# Antibody Fv changes against a Dimargaritaceae thioesterase domain-containing protein

The target was a thioesterase domain-containing protein from Dimargaritaceae, possibly a single domain of it.

Target sequence: MPLHHVRTVFRRFIRHNGFDAAILAQLAIIEATPGRVVCQVPVQQENTNRLGTAHGGWLATIVDVAGSLSIASYGRDKTGVSVDINTSYLSAAKLGDMLTVDAVCLKLGRNLAFTQVDLKVGEKQVATGRHTKHLGGQPPHPAKPEPSS

Starting Fv, numbered sequentially along each chain: VH: DVQLQESGPSLVKPSQTLSLTCSVTGDPKKNQHSSWIRKFPGNRLEYMGFVNDAEYAKYNPSLKSRISITRDTSKNQYYLDLNSVTTEDTATYYCANNLLAYWGQGTLVTVSA VL: DIVLTQSPATLSVTPGNSVSLSCRASQSIDLRVHWYQQKSHESPRLLIKYASIRESGIPSRFSGSGSGTDFTLSINSVETEDFGMYFCQQKGPFHTTFGGGTKLEIK

All structures and outcomes described here were computed, and none was measured experimentally.

## 1. Heavy Asp53 to Pro and Glu55 to Gly

In CDR-H2 of the starting design, heavy Asp53 formed a salt bridge with target Arg7, touched Ala28 and hydrogen-bonded to the Ile29 backbone. Heavy Glu55 formed a salt bridge with target Arg11. With both replaced, the complex was predicted to form far less readily, and the starting design remained the current lead.

The mutant could not be placed reliably on the target. Losing the acids that faced these helical arginines was a plausible cause, as was altered loop geometry.

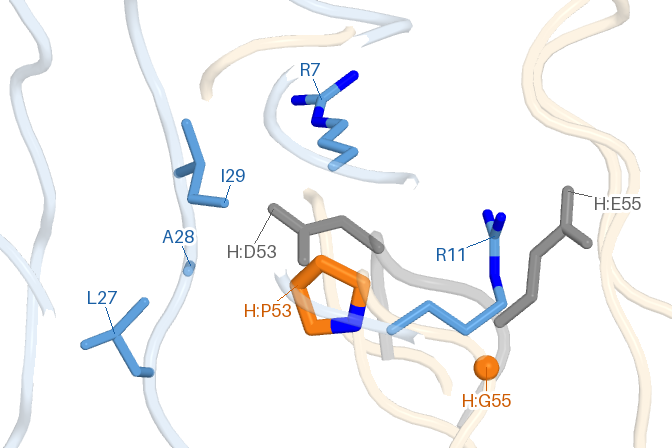
Heavy Asp53 to Pro and Glu55 to Gly near target Arg7, Arg11 and Ile29, with old side chains gray, new ones orange and target residues blue. The close-ups each come from a single predicted structure, whose polar contacts are dashed; the discussion ignores those that don't recur across predictions.

## 2. Heavy Glu55 to Pro

Heavy Glu55, the partner of target Arg11, was changed alone. Proline seemed to diminish predicted affinity sharply and was not kept.

No dependable binding arrangement emerged. Proline removes the charge and restricts the backbone, and either effect could have been responsible.

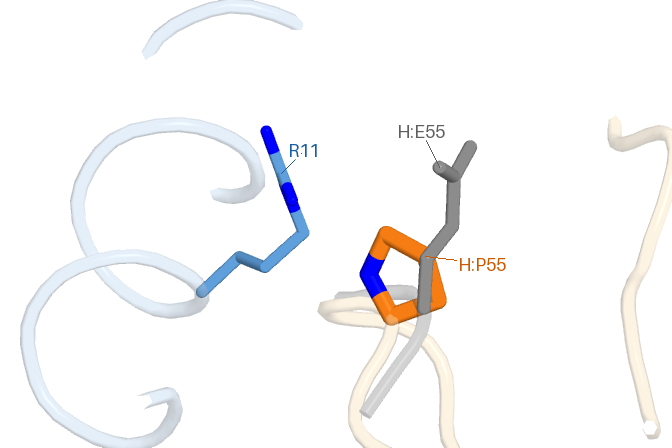
Heavy Glu55 to Pro beside target Arg11.

## 3. Light Asp30 to Gln and Tyr50 to Trp

Light Asp30 in CDR-L1 lay against target Gln45, while light Tyr50 in CDR-L2 touched target Gln44, Leu95 and Gly96. Predicted affinity following the two changes turned out higher, and this mutant became the current lead.

Light Gln30 still met target Gln45, and light Trp50 covered Gln44, Gln45 and Leu95. New hydrogen bonds joined the light Leu31 backbone to target Gln45, light Lys91 to target Gln44, and heavy Tyr56 to target Asn17. A broader ring and a neutral amide may have suited this glutamine-rich patch, but their contributions were not separated.

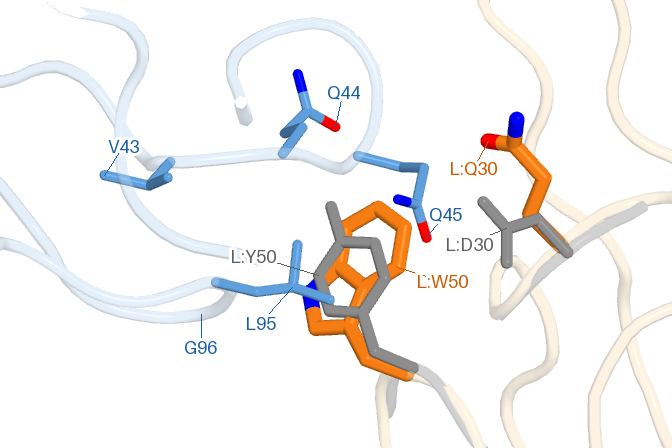
Light Asp30 to Gln and Tyr50 to Trp near target Gln44, Gln45 and Leu95.

## 4. Light Leu31 to Pro and Pro93 to Val

Light Leu31 rested against target Leu95 and hydrogen-bonded through its backbone to Gln45. Light Pro93 in CDR-L3 only grazed target Glu46. With these changes, the binder was expected to bind much less tightly, and both were discarded.

The mutant's position on the target was uncertain. Proline lacks a backbone amide hydrogen and may have disturbed the bond to target Gln45, although removing light Pro93 could also have reshaped CDR-L3.

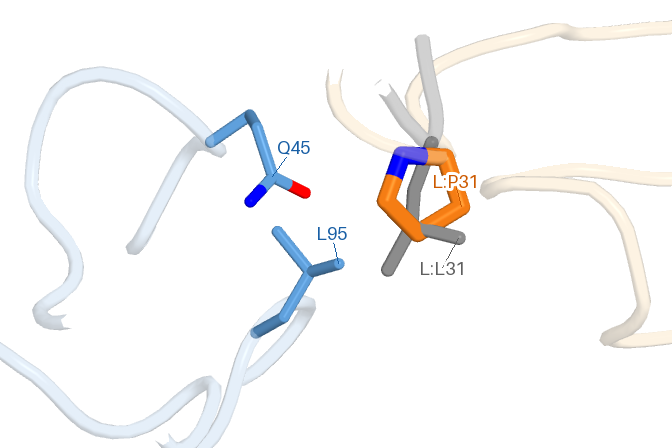
Light Leu31 to Pro beside target Gln45 and Leu95.

## 5. Heavy Asn98 to Tyr

The binder was altered in CDR-H3, where heavy Asn98 hydrogen-bonded to target Gln26. Its predicted grip was tightened by the tyrosine, which entered the current lead.

Heavy Tyr98 lay against target Gln26, Pro42 and Gln44 and hydrogen-bonded to Gln44. The ring probably helped by spanning two target loops while still offering a polar group.

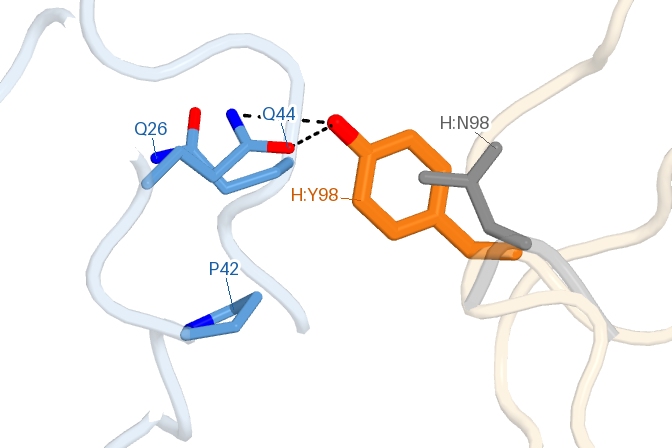
Heavy Asn98 to Tyr among target Gln26, Pro42 and Gln44.

## 6. Heavy Ala54 to Ser and light Leu31 to Val

Heavy Ala54 in CDR-H2 touched target Arg11, and light Leu31 contacted target Gln45 and Leu95. After both changes, the complex was predicted to form about as readily as that of the current lead, which was retained.

Heavy Ser54 touched target Arg7 and Arg11 and hydrogen-bonded to the Arg7 backbone. Light Val31 kept the backbone bond to target Gln45 but no longer reached Leu95. Heavy His33 lost its bond to the target Leu27 backbone, and heavy Tyr98 left target Pro42. Gains and losses may have cancelled.

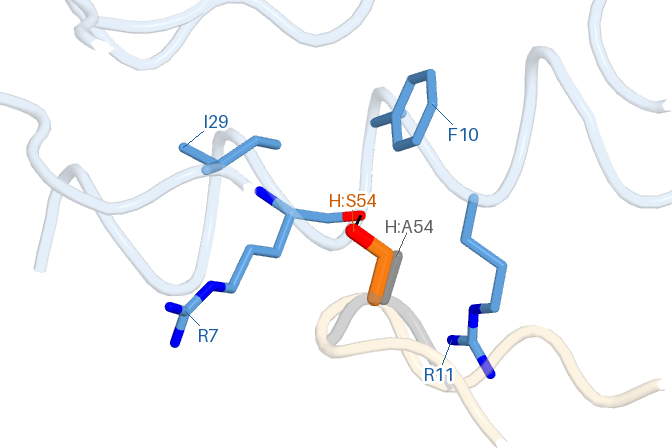
Heavy Ala54 to Ser near target Arg7, Phe10 and Arg11.

## 7. Heavy Phe50 to Trp

Heavy Phe50 in CDR-H2 made only marginal contact with Ala25 in a target loop. Tryptophan seemed to enhance predicted affinity and was carried into the current lead.

Heavy Trp50 settled against target Ala25, suggesting that the larger ring filled space beside this small residue. The gain came although heavy Asp53 lost its contact with target Ala28 and its bond to the Ile29 backbone.

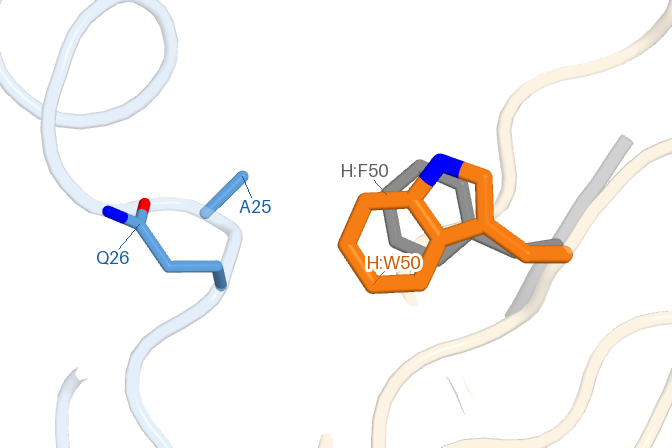
Heavy Phe50 to Trp beside target Ala25 and Gln26.

## 8. Heavy Tyr56 to Phe

Heavy Tyr56 in CDR-H2 lay among target Ile14, Arg15, Asn17, Ala21 and Ala25 and hydrogen-bonded to Asn17. Predicted affinity following the change turned out essentially unchanged, and tyrosine stayed.

Heavy Phe56 kept these neighbors except target Asn17. The ring therefore appeared to matter more than the hydroxyl on this largely nonpolar patch.

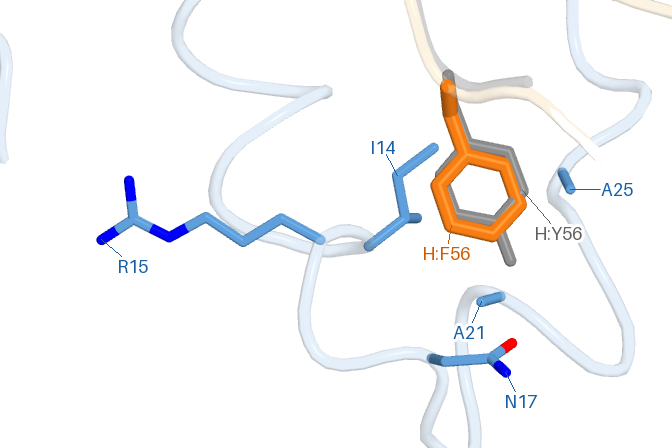
Heavy Tyr56 to Phe among target Ile14, Arg15, Asn17, Ala21 and Ala25.

## 9. Heavy Trp50 to Arg

Heavy Trp50 covered target Ala25 in the current lead. With arginine in its place, the binder was expected to bind far less tightly, and the change was rejected.

No credible complex was obtained. A flexible, charged side chain was probably a poor substitute for a ring facing an alanine methyl group.

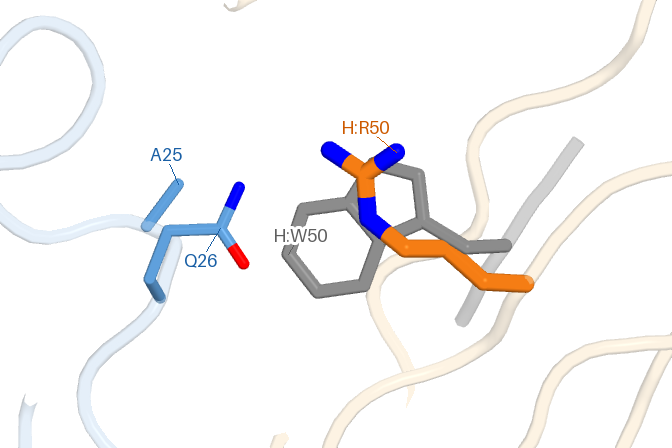
Heavy Trp50 to Arg beside target Ala25 and Gln26.

## 10. Heavy Asp53 to Glu

The binder was altered at heavy Asp53, which lay against target Arg7 and formed a salt bridge with it. Its modelled grip was greatly loosened, so aspartate was retained.

The mutant had no reliable placement despite keeping the negative charge. The extra methylene may have mispositioned the carboxylate or crowded the loop.

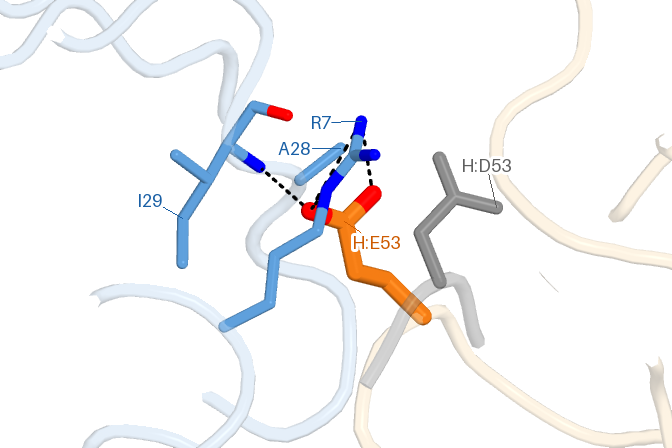
Heavy Asp53 to Glu near target Arg7, Ala28 and Ile29.

## 11. Heavy Tyr98 to Lys

Heavy Tyr98 touched target Gln26 and Gln44, hydrogen-bonding to the latter. With lysine there, the complex was predicted to form much less readily, and the current lead stood.

Heavy Lys98 merely brushed target Gln44. Heavy His33 lost its bond to the target Gln26 backbone and heavy Leu99 left target Pro42, although heavy Asp53 regained its bond to the target Ile29 backbone. A slender, charged chain apparently could not support this region as the ring had.

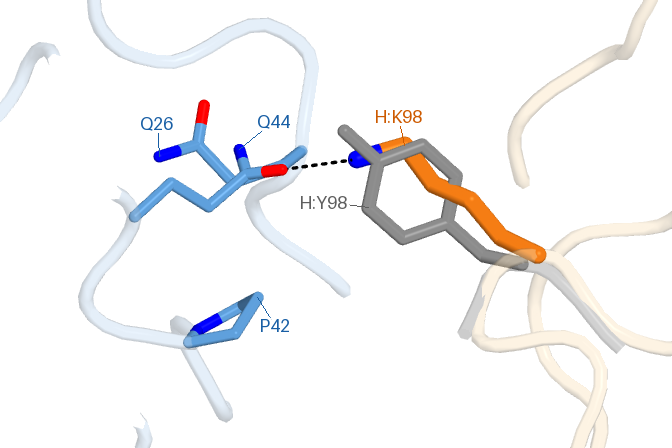
Heavy Tyr98 to Lys among target Gln26, Pro42 and Gln44.

## 12. Light Trp50 to Asn

Light Trp50 stretched across target Gln44, Gln45 and Leu95. Asparagine seemed to diminish predicted affinity and was not adopted.

Light Asn50 reached only target Leu95. Both tyrosine and tryptophan had also touched target Gln44, suggesting that this position needed a large side chain.

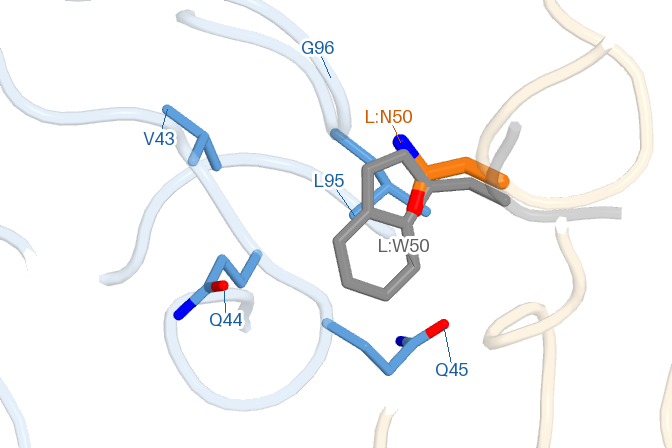
Light Trp50 to Asn near target Gln44, Gln45 and Leu95.

## 13. Heavy Trp50 to Asn

Heavy Trp50, which faced target Ala25, was exchanged for a small amide. Predicted affinity turned out far lower, and tryptophan was kept.

The binding arrangement was unresolved. Since neutral asparagine fared poorly, as arginine had, loss of aromatic bulk was a likelier common cause than charge.

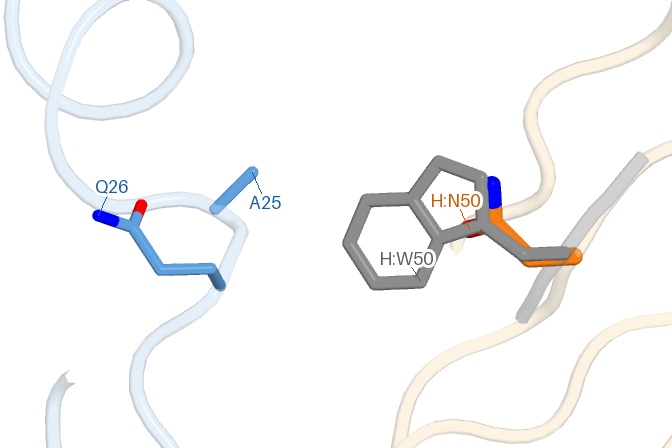
Heavy Trp50 to Asn, laid onto the earlier design's pose, beside target Ala25 and Gln26.

## 14. Heavy His33 to Leu

Heavy His33 in CDR-H1 touched target Gln26 and Ala28 and hydrogen-bonded to the backbone of Gln26 and Leu27. With leucine, the binder was expected to bind less tightly, and histidine remained.

Heavy Leu33 preserved the packing but could not make those bonds. Heavy Asp53 recovered its bond to the target Ile29 backbone, evidently without compensating. The target loop's exposed backbone appeared to favor a polar partner.

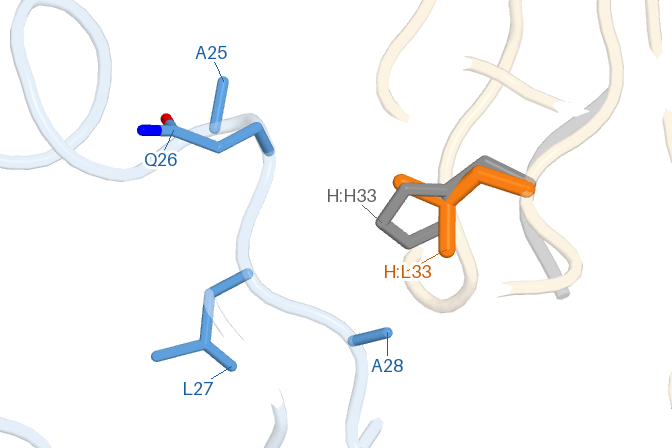
Heavy His33 to Leu beside target Ala25, Gln26, Leu27 and Ala28.

## 15. Heavy Tyr98 to Arg

The binder was altered again at heavy Tyr98, between target Gln26 and Gln44. Its predicted grip was markedly loosened, and the current lead was unchanged.

Heavy Arg98 only skimmed target Gln26. As with lysine, heavy His33 lost its bond to the target Gln26 backbone and heavy Leu99 left target Pro42, while heavy Asp53 bonded to the target Ile29 backbone. Long cationic side chains appeared ill suited to this uncharged site.

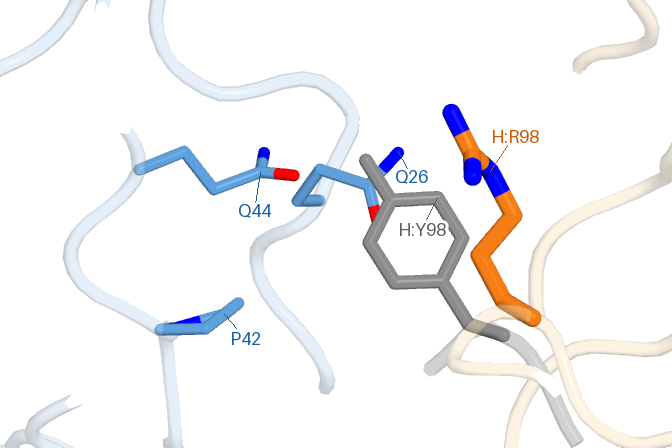
Heavy Tyr98 to Arg among target Gln26, Pro42 and Gln44.

## 16. Heavy Trp50 to Gly and Asn52 to Phe

Heavy Trp50 lay against target Ala25, and heavy Asn52 hydrogen-bonded to the backbone of the same residue. After both changes, the complex was predicted to form far less readily, and neither was kept.

The mutant could not be positioned with confidence. Glycine removed the ring and phenylalanine removed the hydrogen-bonding amide, but the effect of heavy Phe52 alone remained unknown.

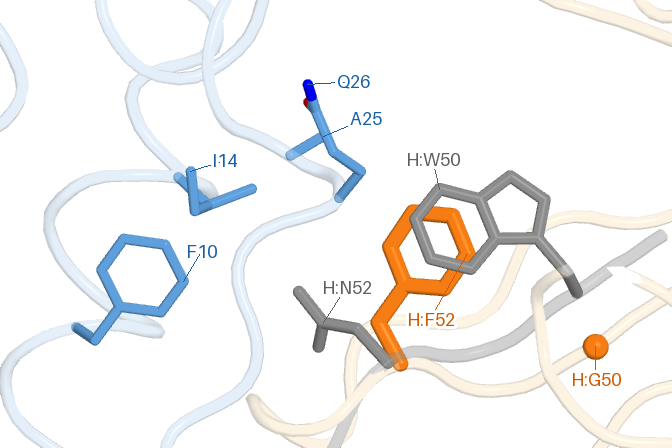
Heavy Trp50 to Gly and Asn52 to Phe near target Phe10, Ile14, Ala25 and Gln26.

## The resulting design

The best design came from mutant 7 and combined light Asp30 to Gln, light Tyr50 to Trp, heavy Asn98 to Tyr and heavy Phe50 to Trp. It was predicted to bind far better than the starting design, with a confidently modelled interface.

Final sequence: VH: DVQLQESGPSLVKPSQTLSLTCSVTGDPKKNQHSSWIRKFPGNRLEYMGWVNDAEYAKYNPSLKSRISITRDTSKNQYYLDLNSVTTEDTATYYCANYLLAYWGQGTLVTVSA VL: DIVLTQSPATLSVTPGNSVSLSCRASQSIQLRVHWYQQKSHESPRLLIKWASIRESGIPSRFSGSGSGTDFTLSINSVETEDFGMYFCQQKGPFHTTFGGGTKLEIK

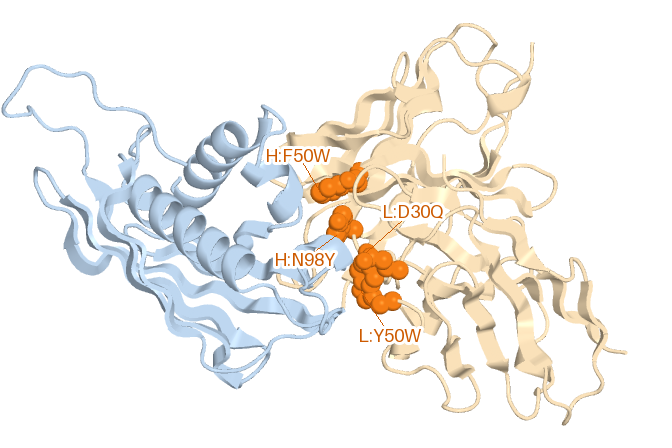
The whole final complex, with the target pale blue, the binder pale orange and side chains that differ from the start as orange spheres.

## What the predictions favored

The predictions favored aromatic side chains against the target's loops: heavy Trp50 over Ala25, heavy Tyr98 between Gln26 and Gln44, and light Trp50, introduced together with light Gln30, across Gln44, Gln45 and Leu95. At heavy position 56, either tyrosine or phenylalanine suited the patch around target Ile14 and Ala21.

The favored polar contacts were short heavy Asp53 against target Arg7, heavy Glu55 against target Arg11, and heavy His33 along the backbone of target Gln26 and Leu27. Heavy Asn52 also bonded to the target Ala25 backbone, but was never tested alone. Salt bridges from heavy Lys29 to target Glu31 and from light Arg32 to target Glu46 were present but untested.

The predictions argued against small or charged residues at heavy position 50, lysine or arginine at heavy 98, asparagine at light 50, leucine at heavy 33 and even glutamate at heavy 53. Every mutant that introduced proline into a contacting loop also fared poorly, although only heavy Pro55 was examined in isolation.